A histidine sits in a helix of the target, a DUF2325 domain-containing protein from Bacillaceae, with a tryptophan about one turn away and lysines nearby. Its ring can both pack against other side chains and form hydrogen bonds, and it lay within the site covered by a 72-residue minibinder.

The target sequence was: MSSRKTMAIIGGTQERTMRKIAGRVGYELIFDDANSHRAKETKYKSIVENADVIVVMTGACSHKAMWLIKSLAKEVKKPIVFNKNGFGVSGAIQLGVNAIETSKLTNV

The starting binder sequence was: QYKMEDGFVYIKRNPELDDEGPKMVLIFNDEDLELYFVYVAKDGATYDEVFDEISRFVSDDLDEAIAYAESL

Structure prediction before any mutation:
């Protein structure tokens, strides 16, 4: 009966805290800090494909990275949300949880 | 006093923002996200180069973004 969902968080520095909080709500975490200027399409494509939801930390990645991730998520119809106003870890994870619930409802 | 192009709604030049020479401060209005992004880049950077930077401040309120940009 275990079907854990996977949340990807792009940007930020608090991976251990993110993983702990995501774990409490039943999510495995994929994390990328978005600090590489060589953010490659293949890396982000893999992340998008392997996650059930994508959370982007808008204050922690470049606009080019945000556009790429948004485009990749749209291509495979993966839920994506953008955390506004900085790096609230708990808030960002809740946004991701809510996005999955919203995507279920948009088929009604 | 600066021209606004392609979503940029604010440009200020600060010749000595830090040790690395003259900088400019820009605010980009991302209409899809409904957010304003404050960037600092080298004076003379292209808009493409600005989009390689990580923003210094993000807000949904233009007056708040301008106040931040003015504080730099």

All structures here were computed, and every outcome was judged from those models, with nothing measured. In the starting model, binder residues F28, D30, F37, Y39 and F51 surrounded that histidine, H63. Each trial made one or more replacements in the binder, always working from the best design so far.

The first trial changed F to D at position 37, in the third strand, where the phenylalanine lay against target T58, H63 and M66. What this replacement produced was far weaker predicted binding, and it was discarded. The binder could no longer be placed reliably on the target. Aspartate probably left a gap where the ring had been and put a charge where water could not easily reach it.

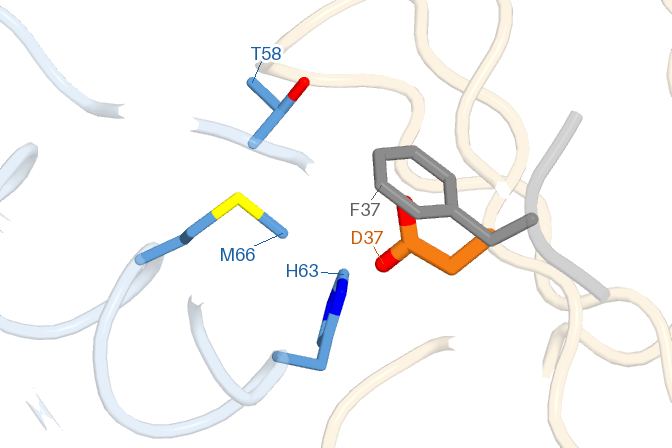
F to D at position 37 beside target T58, H63 and M66, with the old side chain gray, the new one orange and target residues blue. Dashes in these pictures mark polar contacts in a single prediction; a bond that most other predictions lack is treated as absent in the text.

The second trial combined F to Y at position 51, S to Y at position 55 and V to S at position 58. Binder F51, in the first helix, touched target H63, K64 and W67 and shared backbone hydrogen bonds with the first two, while binder S55 and V58 only grazed target T58 and G59. Grafting these replacements onto the starting design greatly loosened its predicted grip, and they were dropped. No dependable arrangement emerged. The larger tyrosines may have crowded the interface, or serine may have weakened the fourth strand.

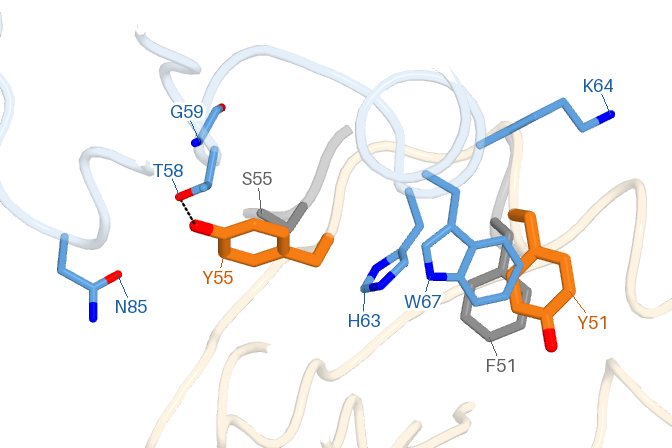
F to Y at position 51 and S to Y at position 55, near target T58, G59, H63, K64 and W67.

The third trial paired F to H at position 37 with I to M at position 54. The phenylalanine had covered target T58, H63 and M66, and the loop isoleucine had rested on target A60 and C61. There was reason to expect much weaker binding, so neither was kept. The modelled complex was too uncertain to interpret. Histidine is smaller and more polar than phenylalanine and may have suited that patch poorly, although the methionine could also have contributed.

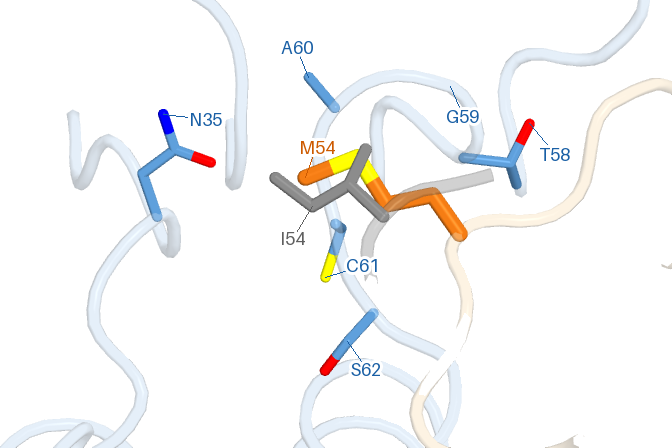
I to M at position 54, near target G59, A60, C61 and S62.

The fourth trial changed D to E at position 19, in a loop, and V to I at position 25, in the second strand. Neither residue had steady contact with the target. What the pair produced was tighter predicted binding, and this became the best design so far. The new residues made no steady contact either, so the contacts did not explain the gain.

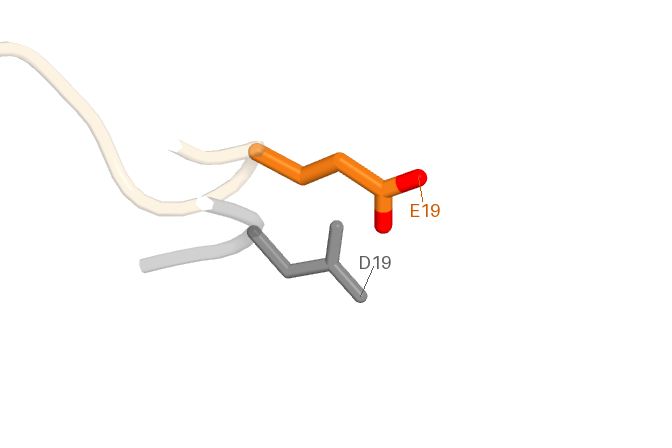
D to E at position 19, with the old binder laid onto the new pose and no target residue close enough to draw.

The fifth trial changed F to W at position 28, Y to Q at position 39 and E to A at position 53. Binder F28, in the second strand, lay against target H63 and W67, binder Y39 hydrogen-bonded to that histidine, and binder E53 brushed target S62 and H63. Adding these to the best design so far sharply loosened its modelled grip, and they were set aside. The binder found no clear position. Enlarging one ring beside the histidine while removing another may have spoiled the fit around it.

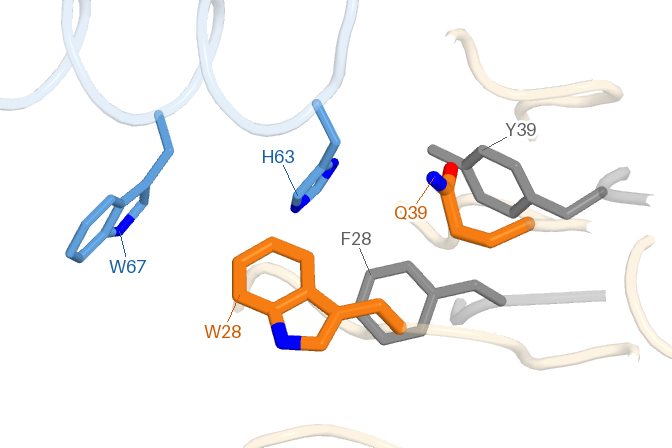
F to W at position 28 and Y to Q at position 39, beside target H63 and W67.

The sixth trial changed D to N at position 32, E to V at position 34 and F to Q at position 37. Binder D32, in a loop, formed a salt bridge with target K70, binder E34 had no lasting contact, and binder F37 met target T58, H63 and M66. Binding was expected to be far weaker, and the variant was dropped. It gave no trustworthy complex. Another polar residue at position 37 was a plausible cause, as was the lost charge at position 32.

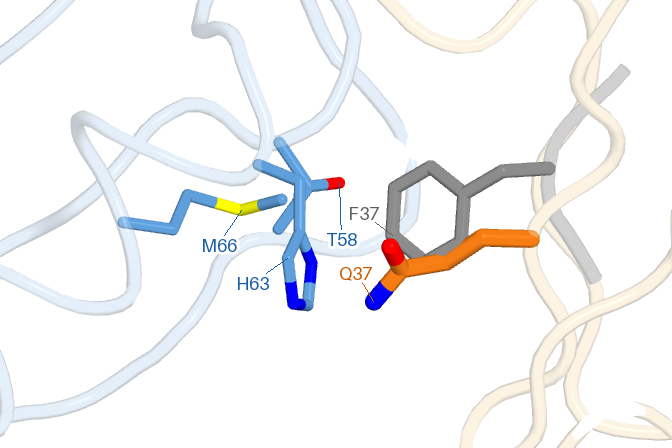
F to Q at position 37, beside target T58, H63 and M66.

The seventh trial made a single replacement, Y to H at position 39, where the third-strand tyrosine hydrogen-bonded to target H63. What it produced was weaker predicted binding, so tyrosine stayed. The new side chain scarcely reached target H63, and binder D30 moved its hydrogen bond from that residue to target W67. Histidine was probably too short to stand in for the tyrosine hydroxyl.

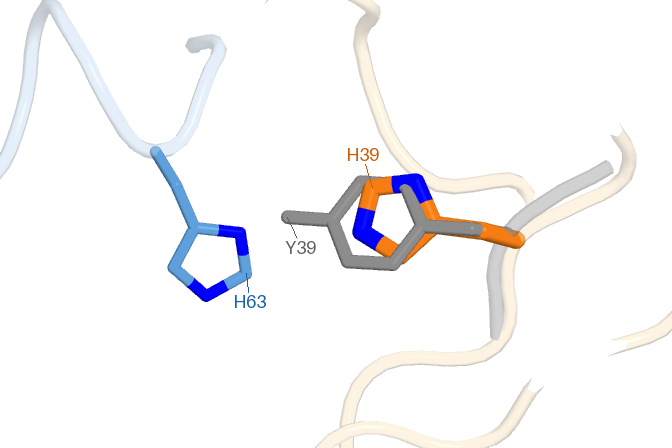
Y to H at position 39, beside target H63.

The eighth trial changed F to W at position 51, where the ring pressed against target H63, K64 and W67. Grafting it onto the best design so far loosened the predicted grip, and phenylalanine was retained. Tryptophan kept the same packing partners and backbone hydrogen bonds, and binder L33 even gained contact with target K70. The contacts did not account for the loss, though the bulkier ring may have fitted less comfortably.

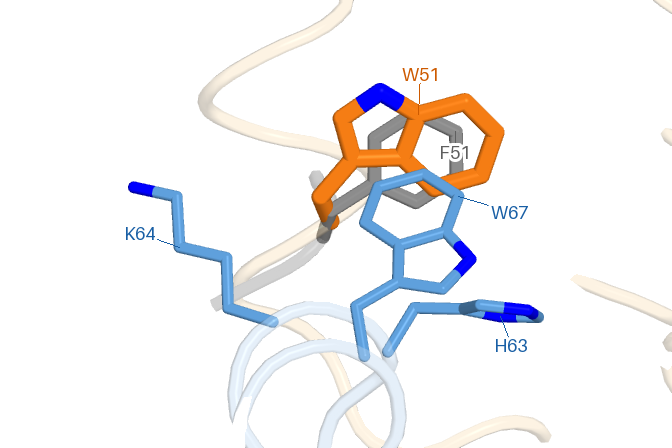
F to W at position 51, beside target H63, K64 and W67.

The ninth trial joined F to I at position 28 with Y to F at position 39. The old residues had respectively packed against target H63 and W67 and hydrogen-bonded to target H63. There was reason to expect far weaker binding, and both were discarded. The model could not settle on a placement. Losing a ring and a hydroxyl together probably left the histidine poorly held, but their shares could not be separated.

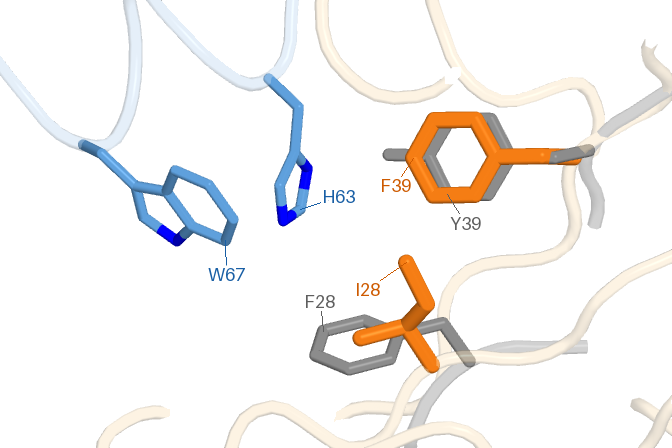
F to I at position 28 and Y to F at position 39, beside target H63 and W67.

The tenth trial changed S to Q at position 59, a fourth-strand site with no steady target contact. What this produced was tighter computed binding, and it was carried forward. Glutamine lay against target K84 and hydrogen-bonded to the backbone of target N85. Elsewhere, binder D30 gained packing with target H63 and a hydrogen bond to target W67, and binder L33 reached target K70. The longer side chain apparently spanned a gap that serine could not, perhaps seating the whole binder more closely.

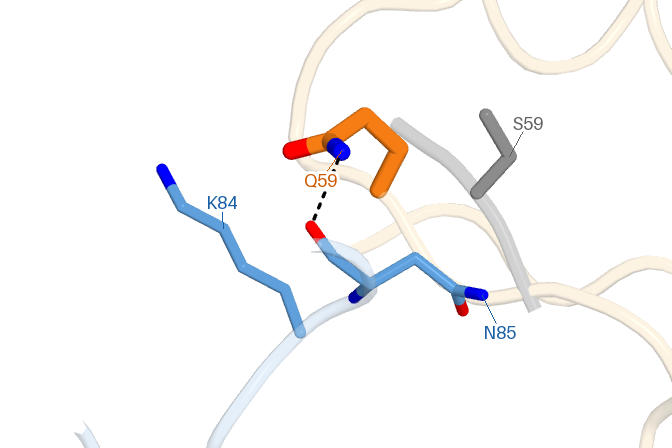
S to Q at position 59, beside target K84 and N85.

The eleventh trial changed D to P at position 30, where the second-strand aspartate now hydrogen-bonded to target H63 and W67. Grafting in proline greatly loosened the predicted grip, so aspartate stayed. No credible binding arrangement remained. Proline's side chain cannot make those bonds, and its constrained backbone, lacking an amide hydrogen, may also have distorted the strand.

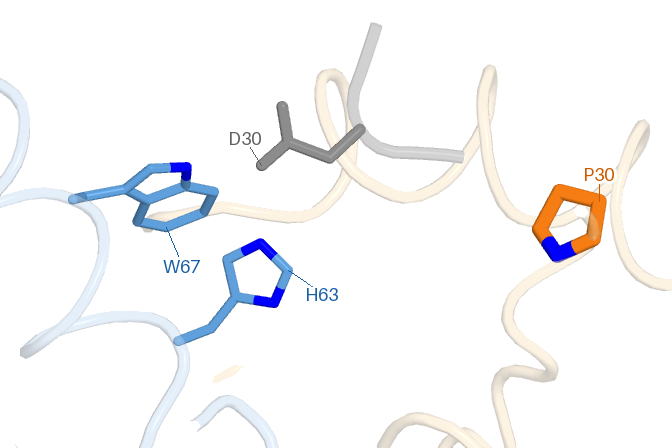
D to P at position 30 beside target H63 and W67, with the variant laid onto the earlier design's pose.

The twelfth trial changed K to R at position 12, P to G at position 22 and Q to D at position 59. The first two sites, in the first strand and a loop, had no steady target contact, while the glutamine engaged target K84 and N85. There was reason to expect stronger binding, and all three entered the best design so far. Binder R12 and G22 still made no lasting contact. Binder D59 touched target N85 without the glutamine's hydrogen bond, and binder V58 lost a hydrogen bond to the same residue. The contacts thus offered little explanation. A negative charge near target K84 may have helped, but no single replacement could be credited.

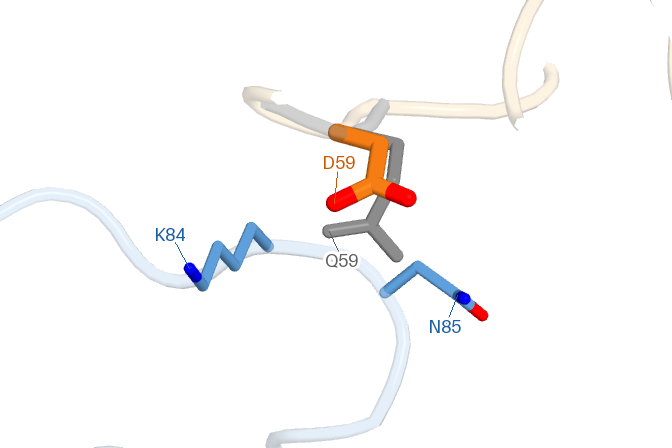
Q to D at position 59, beside target K84 and N85.

The thirteenth trial changed F to E at position 28, D to S at position 30 and D to I at position 60. Binder F28 and D30 both engaged target H63 and W67, and binder D60, in a loop, formed a salt bridge with target K84. What the set produced was far weaker predicted binding, and it was rejected. The binder's placement became uncertain, plausibly because aromatic packing and a charge pair were removed at once.

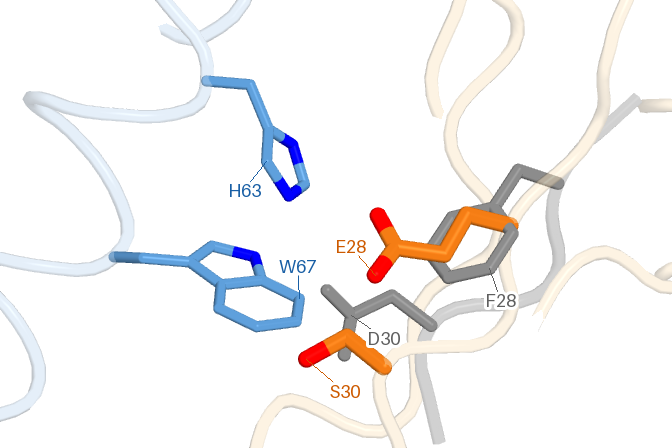
F to E at position 28 and D to S at position 30, beside target H63 and W67.

The fourteenth trial changed F to M at position 37, F to I at position 51 and I to L at position 54. The two rings flanked target H63, and the isoleucine covered target G59, A60 and C61. Grafting these on severely loosened the modelled grip, and none was kept. No reliable complex was obtained. Since all the new side chains were nonpolar, shape probably mattered as well as hydrophobicity.

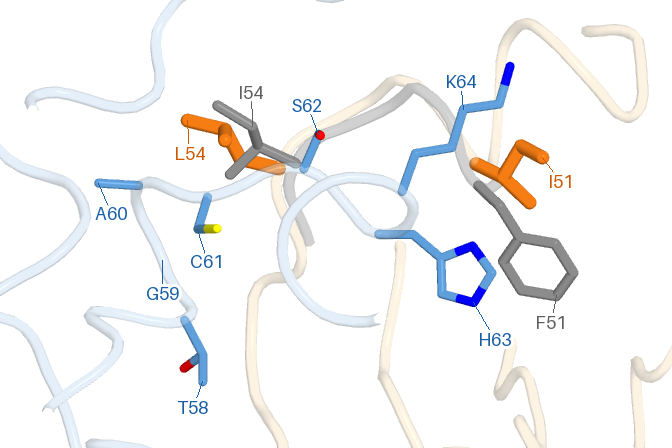
I to L at position 54 and F to I at position 51, along target residues T58 to K64.

The fifteenth trial changed only D to V at position 52, in the first helix, where aspartate lay against target K64 and formed a salt bridge with it. Binding was expected to be much weaker, and aspartate was retained. The variant had no well-defined position on the target. Loss of the charge pair was the likeliest cause, perhaps compounded by valine's poor fit to helices.

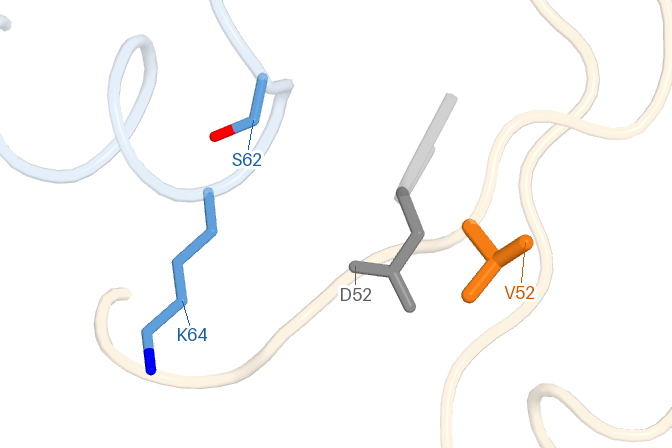
D to V at position 52, beside target S62 and K64.

The sixteenth trial combined D to Q at position 48 with I to M at position 54. This helical aspartate also formed a salt bridge with target K64, while the isoleucine rested on target G59, A60 and C61. What the pair produced was far weaker computed binding, and it was dropped. Glutamine still touched the lysine but could not pair with its charge, and methionine kept target A60 and C61 but lost G59. Either loss could have mattered.

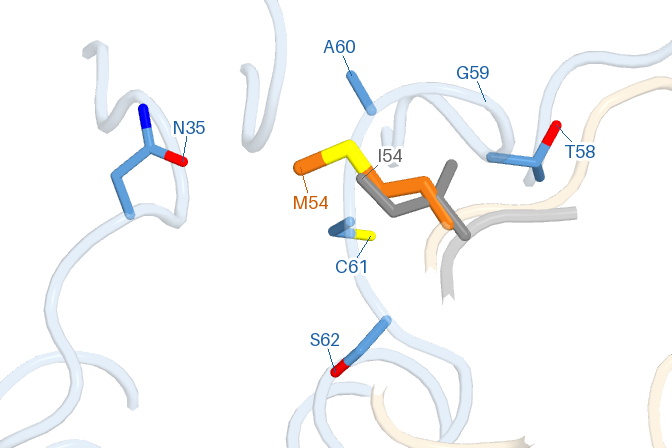
I to M at position 54, with target N35 and residues T58 to S62.

The seventeenth trial changed F to I at position 28, D to S at position 30 and D to F at position 32. The first two sites engaged target H63 and W67, and the third formed a salt bridge with target K70. Grafting them on loosened the predicted grip, and they were not kept. Binder F32 spread across target W67, K70, S71 and K74, and binder S30 still hydrogen-bonded to target H63. However, binder I28 only skimmed that histidine, binder Y39 lost hold of it, and the salt bridges from binder positions 32 and 48 disappeared. The added packing apparently did not repay these losses.

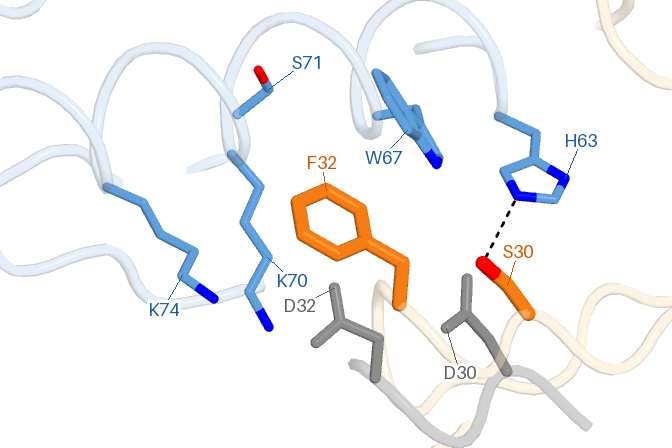
D to F at position 32 and D to S at position 30, near target H63, W67, K70, S71 and K74.

The eighteenth trial changed D to E at position 30 and D to G at position 52. The first aspartate hydrogen-bonded to target H63 and W67, and the second paired with target K64. There was reason to expect far weaker binding, and the variant was discarded. Glutamate kept those hydrogen bonds and added a salt bridge to target K70, but glycine hardly met target K64. Binder I54 also lost contact with target G59, and binder V58 with target K84. Given the earlier valine result, removal of the charge at position 52 was the likelier cause.

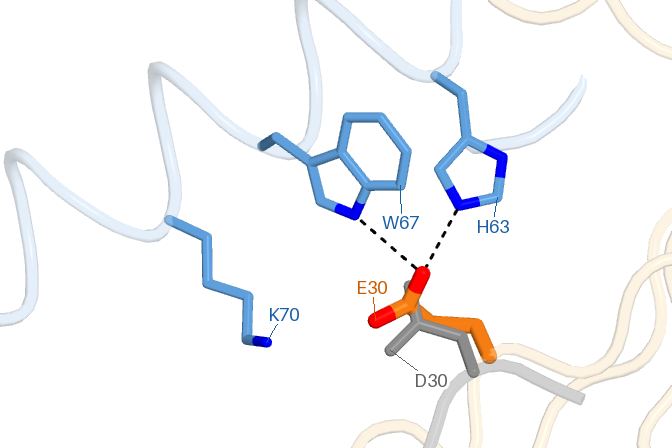
D to E at position 30, beside target H63, W67 and K70.

The best design overall came from the twelfth trial. It carried K to R at position 12, D to E at position 19, P to G at position 22, V to I at position 25 and S to D at position 59. Its interface was modelled with confidence, and its predicted binding was far better than that of the starting design.

Its sequence was: QYKMEDGFVYIRRNPELDEEGGKMILIFNDEDLELYFVYVAKDGATYDEVFDEISRFVDDDLDEAIAYAESL

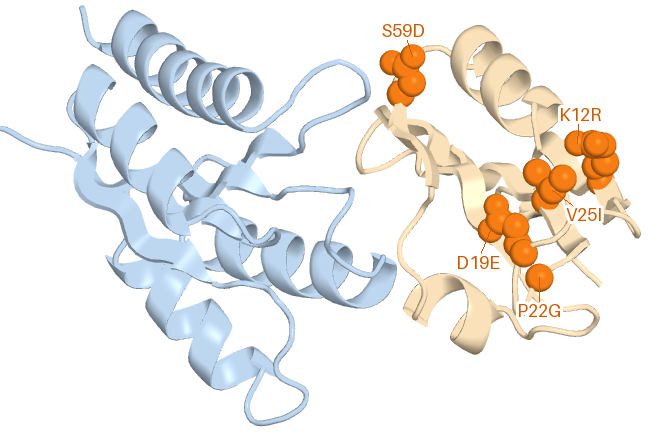
The whole final complex, with the target pale blue, the binder pale orange and side chains that differ from the start as orange spheres.

The predictions favored a binder that enclosed target H63 and its neighbours with phenylalanines at positions 28, 37 and 51, a tyrosine at position 39 and a hydrogen-bonding aspartate at position 30. Around that centre they favored aspartates facing the target's lysines, with binder positions 48 and 52 at K64, position 32 at K70 and position 60 at K84. Binder I54 covered the target loop from G59 to C61, and glutamine or aspartate at position 59 extended the interface to target N85. Single replacements supported the choices at positions 30, 37, 39, 51 and 52, and glutamine at 59, while the rest depended on combined changes. The changes to avoid, according to the models, were polar residues at position 37, resized rings around the histidine, proline at position 30 and loss of the acids facing target K64. The predicted gains came from leaving that centre intact and changing its edge or sites outside the interface.